# Designing a minibinder for an IscR-family regulator

The target is a bacterial DNA-binding transcriptional regulator of the IscR family.

Target sequence: MSANSRLTVAVHILSWMALVARKRADPVTSERIALSVNTNPVVIRRTLGLLHKAGLVRSHRGVNAGWTLAKSAAAITLRDVSAALEQEGPFGLHASPPNPGCPVGRGIQPALSRVYGSLDHLIQQHLARTTIEQVLADTLSMTPGSNGI

Starting binder: SREEMQSDYEDFIVAFFDNGKKLTPKVKEIFKKIVDKYPDSKEITEALKQFLKDNGKDYDKLLKEVQ

All structures and binding effects described here are inferred by computation, not observed in experiments.

## R2→L, M5→F, F17→L and D18→N

What happens when these substitutions enter the binder's first helix?

Prediction: They are strongly deleterious, and the starting design remains the baseline. The variant cannot be placed reliably on the target. Originally, R2 grazes target T143, M5 touches M142, F17 lies against W16, L35 and S36, and D18 forms a salt bridge with R24. Losing the aromatic ring and the negative charge may matter, but no substitution is isolated.

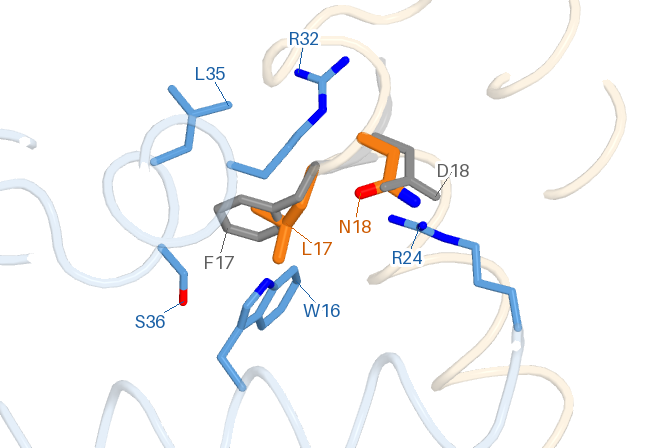
F17→L and D18→N, overlaid on the baseline pose near W16, R24 and L35, with old side chains gray, new ones orange and target residues blue. Throughout, dashed lines are the polar contacts of just the one model drawn; the text follows the consensus of the predictions, so the two can differ.

## E10→D and V14→L

How does the binder respond to a shorter acid and a longer hydrophobic side chain?

Prediction: The pair impairs binding and is dropped. In the baseline, E10 forms salt bridges with target R22 and K23, while V14 rests against L19 and K23. The variant's placement is uncertain, so poorer reach or crowding are only possible explanations.

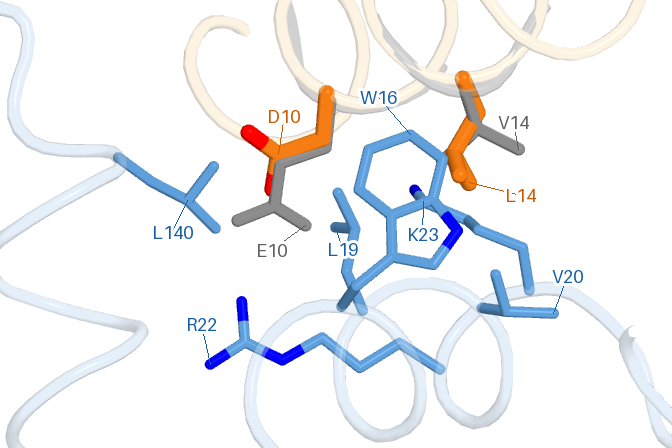
E10→D and V14→L near target L19, R22 and K23.

## M5→L and E43→R

What comes of changing the first and third helices where they meet target M142?

Prediction: The variant outperforms in silico and becomes the baseline. Both new residues keep contact with M142, although binder I44 loses it. R43 exchanges the glutamate's hydrogen bond to target T143 for a backbone-to-backbone bond with I149. That bond needs no particular side chain, and either substitution could supply the gain.

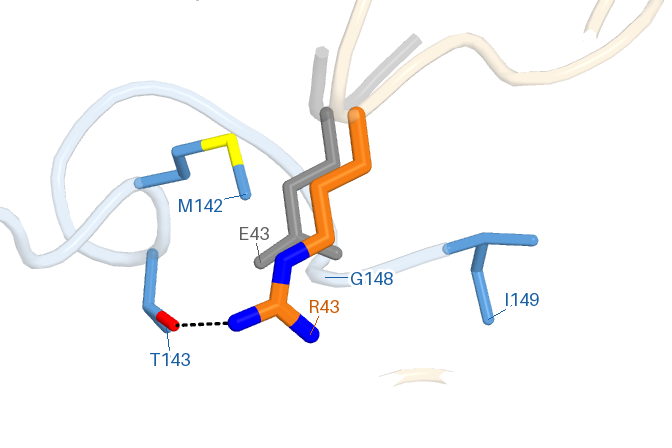
E43→R near target M142, T143 and I149.

## E10→S, I13→L, F17→Y and R43→L

How do these substitutions along the binding face fare?

Prediction: They are harmful and are discarded. S10 still touches target L19 but loses the salt bridges to R22 and K23, a plausible cost of removing the acid. L13 only skims W16, which I13 contacts more firmly. Y17 keeps the phenylalanine's partners, while L43 retains target M142 without the bond to I149.

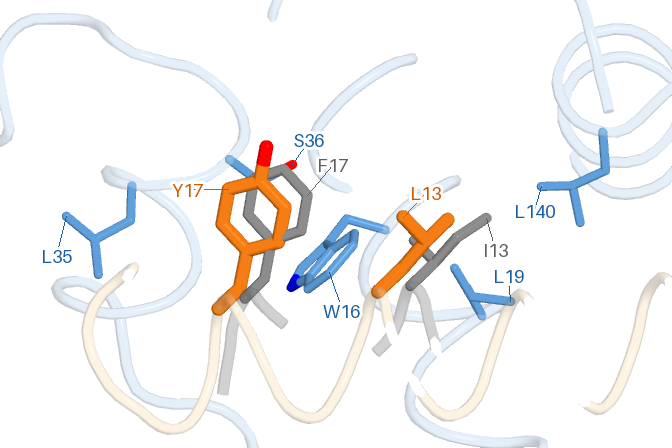
F17→Y and I13→L near target W16, L35 and S36.

## Y9→V, F17→H, D18→Y and R43→W

What follows from redistributing the binder's aromatic side chains?

Prediction: The combination is damaging, so the baseline stands. V9 loses target M142, and the more polar H17 loses L35. Y18 lies against target V20, R24 and R32 but cannot form a salt bridge. W43 trades M142 and I149 for a hydrogen bond to T143. Binder L5 and I13 also lose contact, suggesting weaker hydrophobic packing overall.

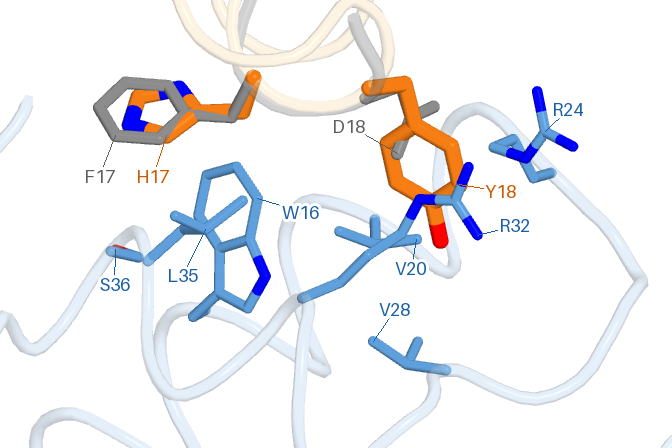
D18→Y and F17→H near target W16, R24, R32 and L35.

## E10→D and V14→I

What if aspartate at position 10 is paired with isoleucine at 14?

Prediction: This variant underperforms in silico and is set aside. I14 preserves the valine's contacts with target L19 and K23. D10 keeps only L19, losing L140 and the salt bridges to R22 and K23. Its charge is unchanged, which suggests that side-chain length matters here.

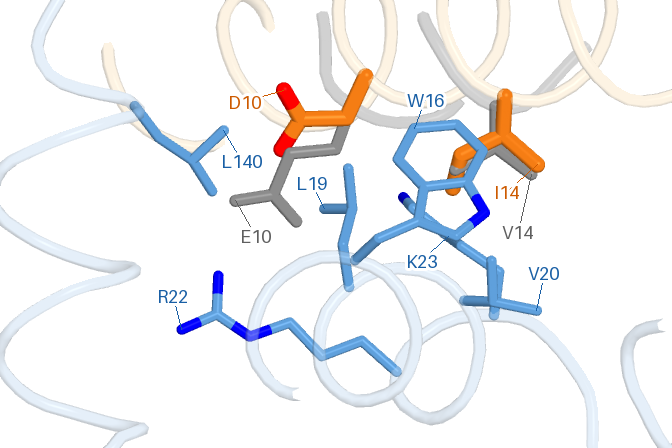
E10→D and V14→I near target L19, R22, K23 and L140.

## D18→E

What does lengthening this acid do on its own?

Prediction: It impairs binding, and D18 stays. Both acids form the salt bridge with target R24 and a backbone hydrogen bond with R32, so the contacts do not explain the decline.

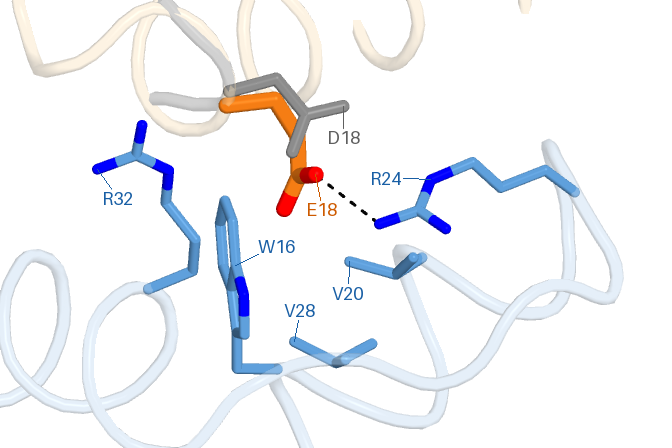
D18→E near target R24 and R32.

## E3→K

Does reversing a charge near the binder's N-terminus matter?

Prediction: The substitution is neutral and is not adopted. Neither glutamate nor lysine engages the target consistently in this baseline.

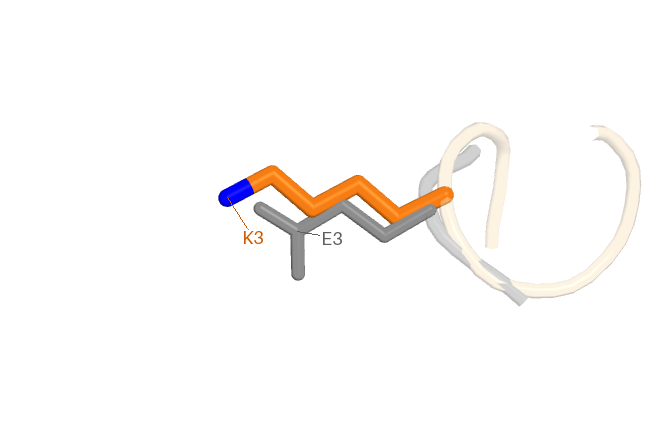
E3→K, with no target residue close enough to draw.

## R2→K, E10→R, D18→E and K42→R

How does the binder take this rearrangement of charged residues?

Prediction: It is severely damaging and is rejected, with no dependable binding arrangement emerging. Arginine replaces the acid that pairs with target R22 and K23, so repulsion is a likely contributor. D18→E may add to the cost, while baseline R2 and K42 have little target contact to lose.

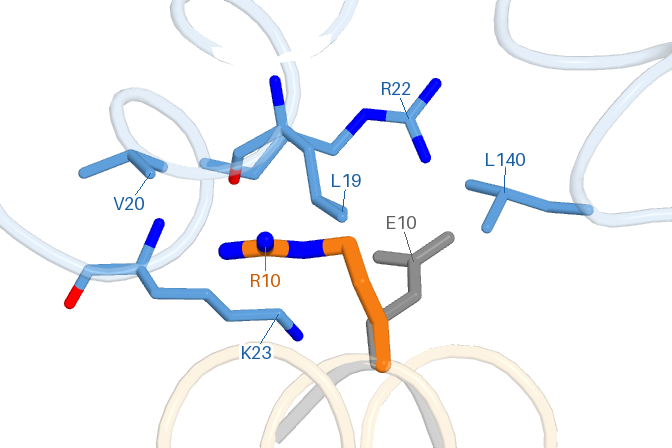
E10→R, overlaid on the baseline pose near target R22 and K23.

## E10→R, V14→F, G20→Q and R43→M

What happens when R10 comes with these other substitutions?

Prediction: Binding is greatly impaired, and the baseline is kept. The variant's position is again unresolved. Besides possible repulsion at R10, F14 could crowd target L19 and K23. Q20 adds bulk to a binder loop that skirts target R32 and L35, and M43 alters a contact with M142. These effects cannot be separated.

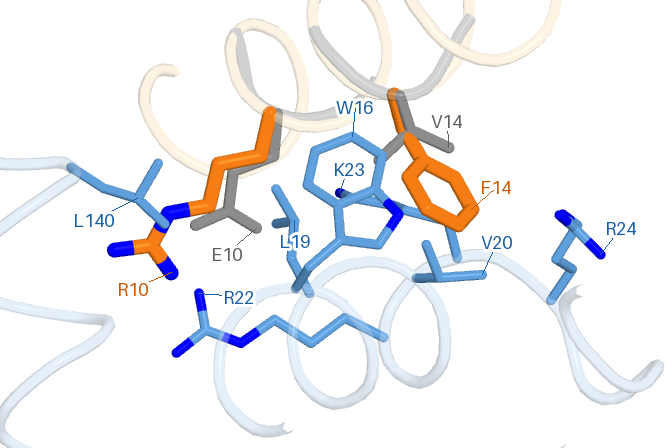
E10→R and V14→F, overlaid on the baseline pose near target L19, R22 and K23.

## K42→R

What is the effect of exchanging these basic residues in the third helix?

Prediction: The exchange is harmless but brings no gain, so K42 stays. Lysine only brushes target I149 and arginine finds no lasting partner, consistent with a peripheral position.

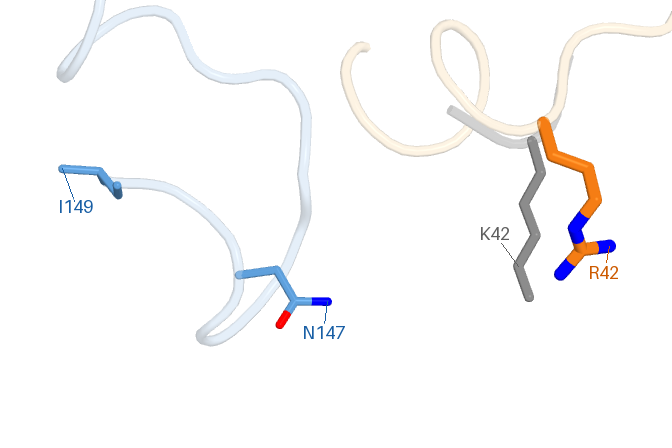
K42→R near target N147 and I149.

## D18→E, K21→G, K26→E and R43→E

How does a more negatively charged binder fare?

Prediction: The set is beneficial and becomes the baseline. E18 lies against target V20, R24 and R32, keeping the backbone bond to R32 but not the salt bridge. E26, in the second helix, now pairs with R24, where K26 had no partner. Loop residue G21 largely gives up target L35, and E43 keeps M142 without the bond to I149.

Added negative charge may suit this basic patch. Since D18→E alone is unfavorable, the gain appears to depend on the accompanying substitutions.

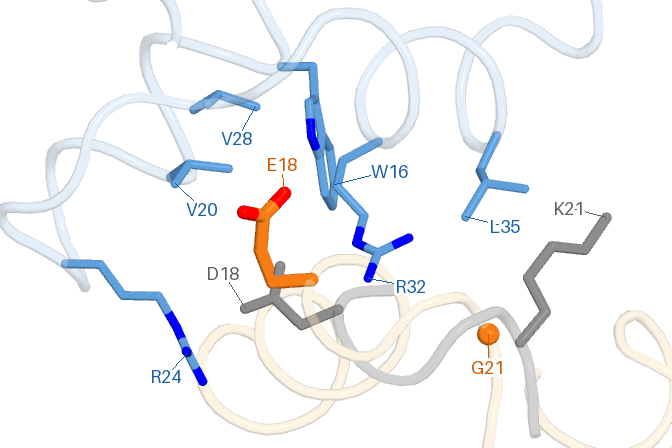
D18→E and K21→G near target V20, R24, R32 and L35.

## D60→E

What does a longer acid do in the fourth helix?

Prediction: It is tolerated without benefit and is not retained. Neither residue makes sustained contact with the target.

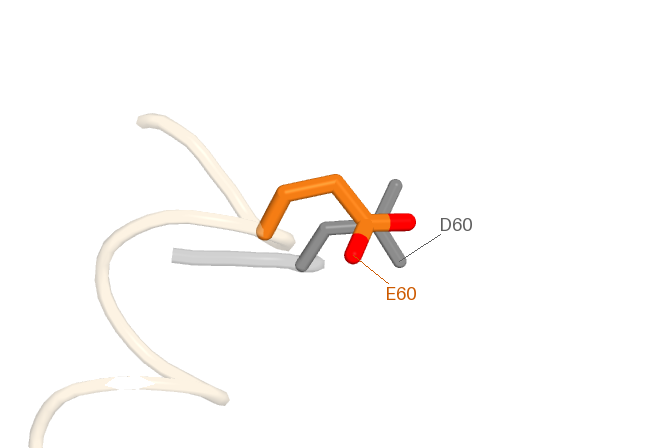
D60→E, with no target residue close enough to draw.

## E3→K

How does this charge reversal behave in the current baseline?

Prediction: Here it is advantageous and is carried forward. K3 makes only glancing contact with target G145, where E3 made none. However, binder R2 gains contact with G145 and a hydrogen bond to the S146 backbone, while L5 meets P144. The benefit may be indirect, arising from how the target's C-terminal tail settles.

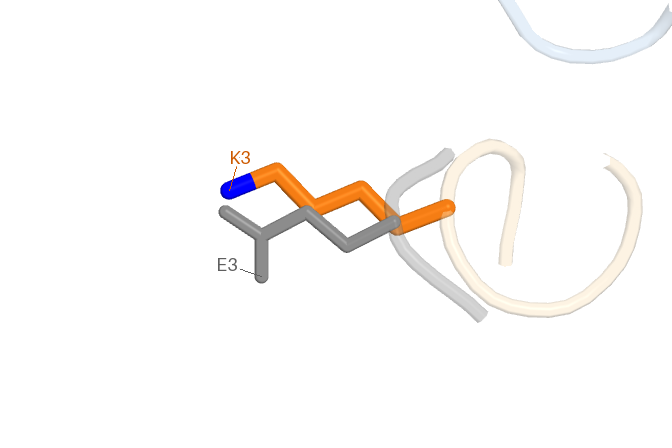
E3→K, with no target residue near enough to be shown.

## Q6→R and Y9→F

What results from changing these first-helix residues facing the target's tail?

Prediction: The pair is deleterious and is dropped. R6 keeps target G145 but loses S146. F9, lacking the tyrosine's hydroxyl, keeps P144 but loses T143. Binder I44 also loses P144, suggesting a looser hold on the tail.

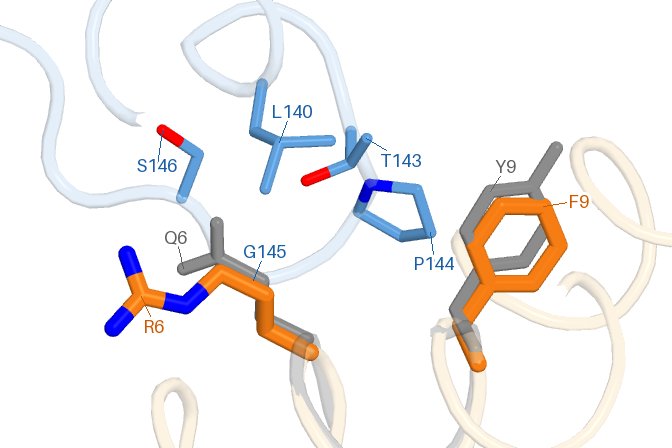
Q6→R and Y9→F near target T143, P144, G145 and S146.

## E43→V

What does a small hydrophobic residue do at this third-helix position?

Prediction: Valine is harmful, so E43 remains. Glutamate lies against target P144 and hydrogen-bonds to the G145 backbone. Valine, shorter and nonpolar, does neither. The binder sits differently, and R2 and L5 lose their tail contacts, suggesting that E43 helps hold this arrangement.

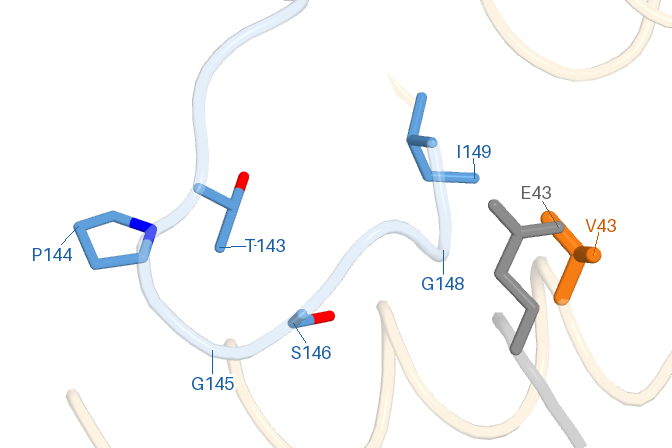
E43→V near target P144 and G145.

## A47→P

How does proline fare in the third helix?

Prediction: It impairs binding and is not kept. A47 touches target P144, whereas P47 meets M142 in an altered binding arrangement, and binder R2 and L5 lose the tail. Proline lacks a backbone amide hydrogen and may distort the helix.

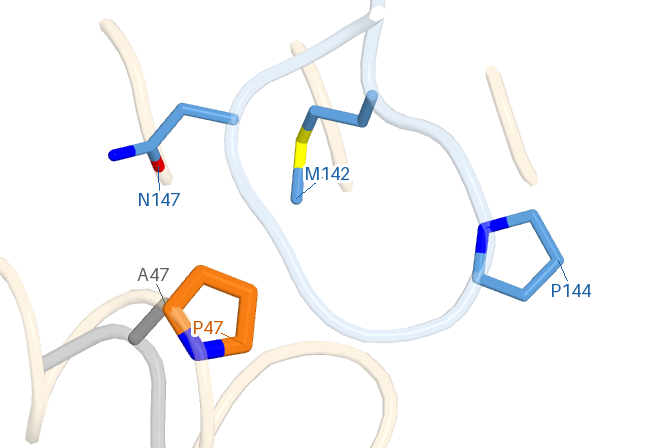
A47→P near target M142 and P144.

## L5→M, I30→L, E43→D and I44→L

What is the combined effect of these conservative substitutions?

Prediction: The variant underperforms in silico, leaving the baseline unchanged. Binder L5, E43 and I44 all contact target P144, and none of their replacements does. M5 moves to I149, while the shorter D43 only grazes I149 and loses the bond to G145. Position 30, in the second helix, stays off the interface. Side-chain shape appears to matter around P144.

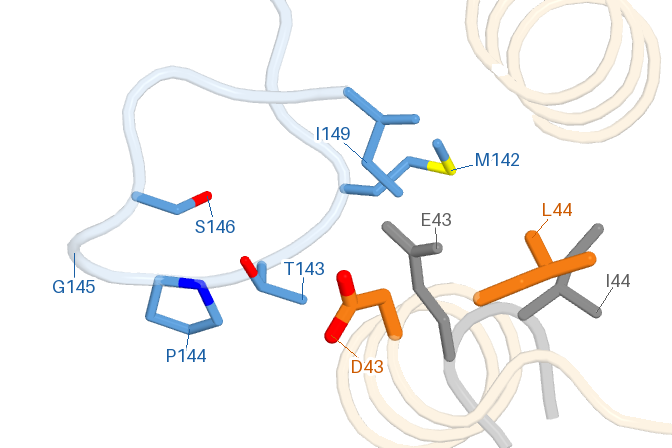
E43→D and I44→L near target P144, G145 and I149.

## What this target wants from a binder

The best design carries E3→K, M5→L, D18→E, K21→G and K26→E. It is predicted to bind far better than the start, with a confidently modelled interface.

Final binder: SRKELQSDYEDFIVAFFENGGKLTPEVKEIFKKIVDKYPDSKEITEALKQFLKDNGKDYDKLLKEVQ

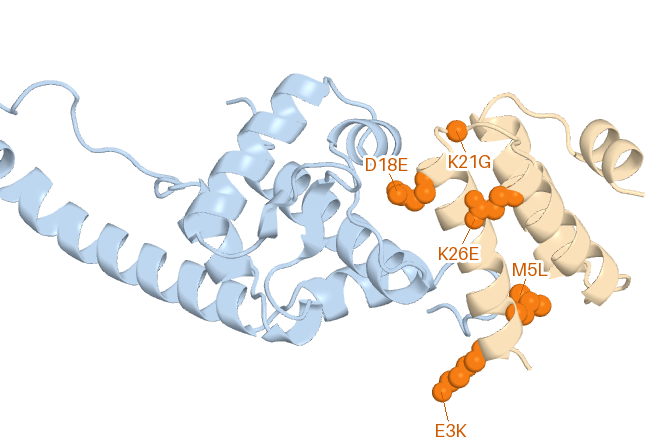
The final complex, with the target pale blue, the binder pale orange and side chains that differ from the start as orange spheres.

The predictions favor a hydrophobic stripe on the binder's first helix, with I13, V14 and aromatic F17 covering target W16, L19, V20 and L35. Beside it, they favor acids: E10 and D11 pair with target K23, E26 pairs with R24, and E18 lies against R24 and R32.

At the target's tail, they favor binder L5, Y9, E43, I44 and small A47 around P144, with polar R2, Q6 and E43 engaging G145 or S146. The tail's modelled contacts vary between variants, so these details are less certain.

The predictions disfavor valine at binder position 43 and proline at 47. They also disfavor shortening E10 or reversing its charge, although those substitutions appear only in combinations.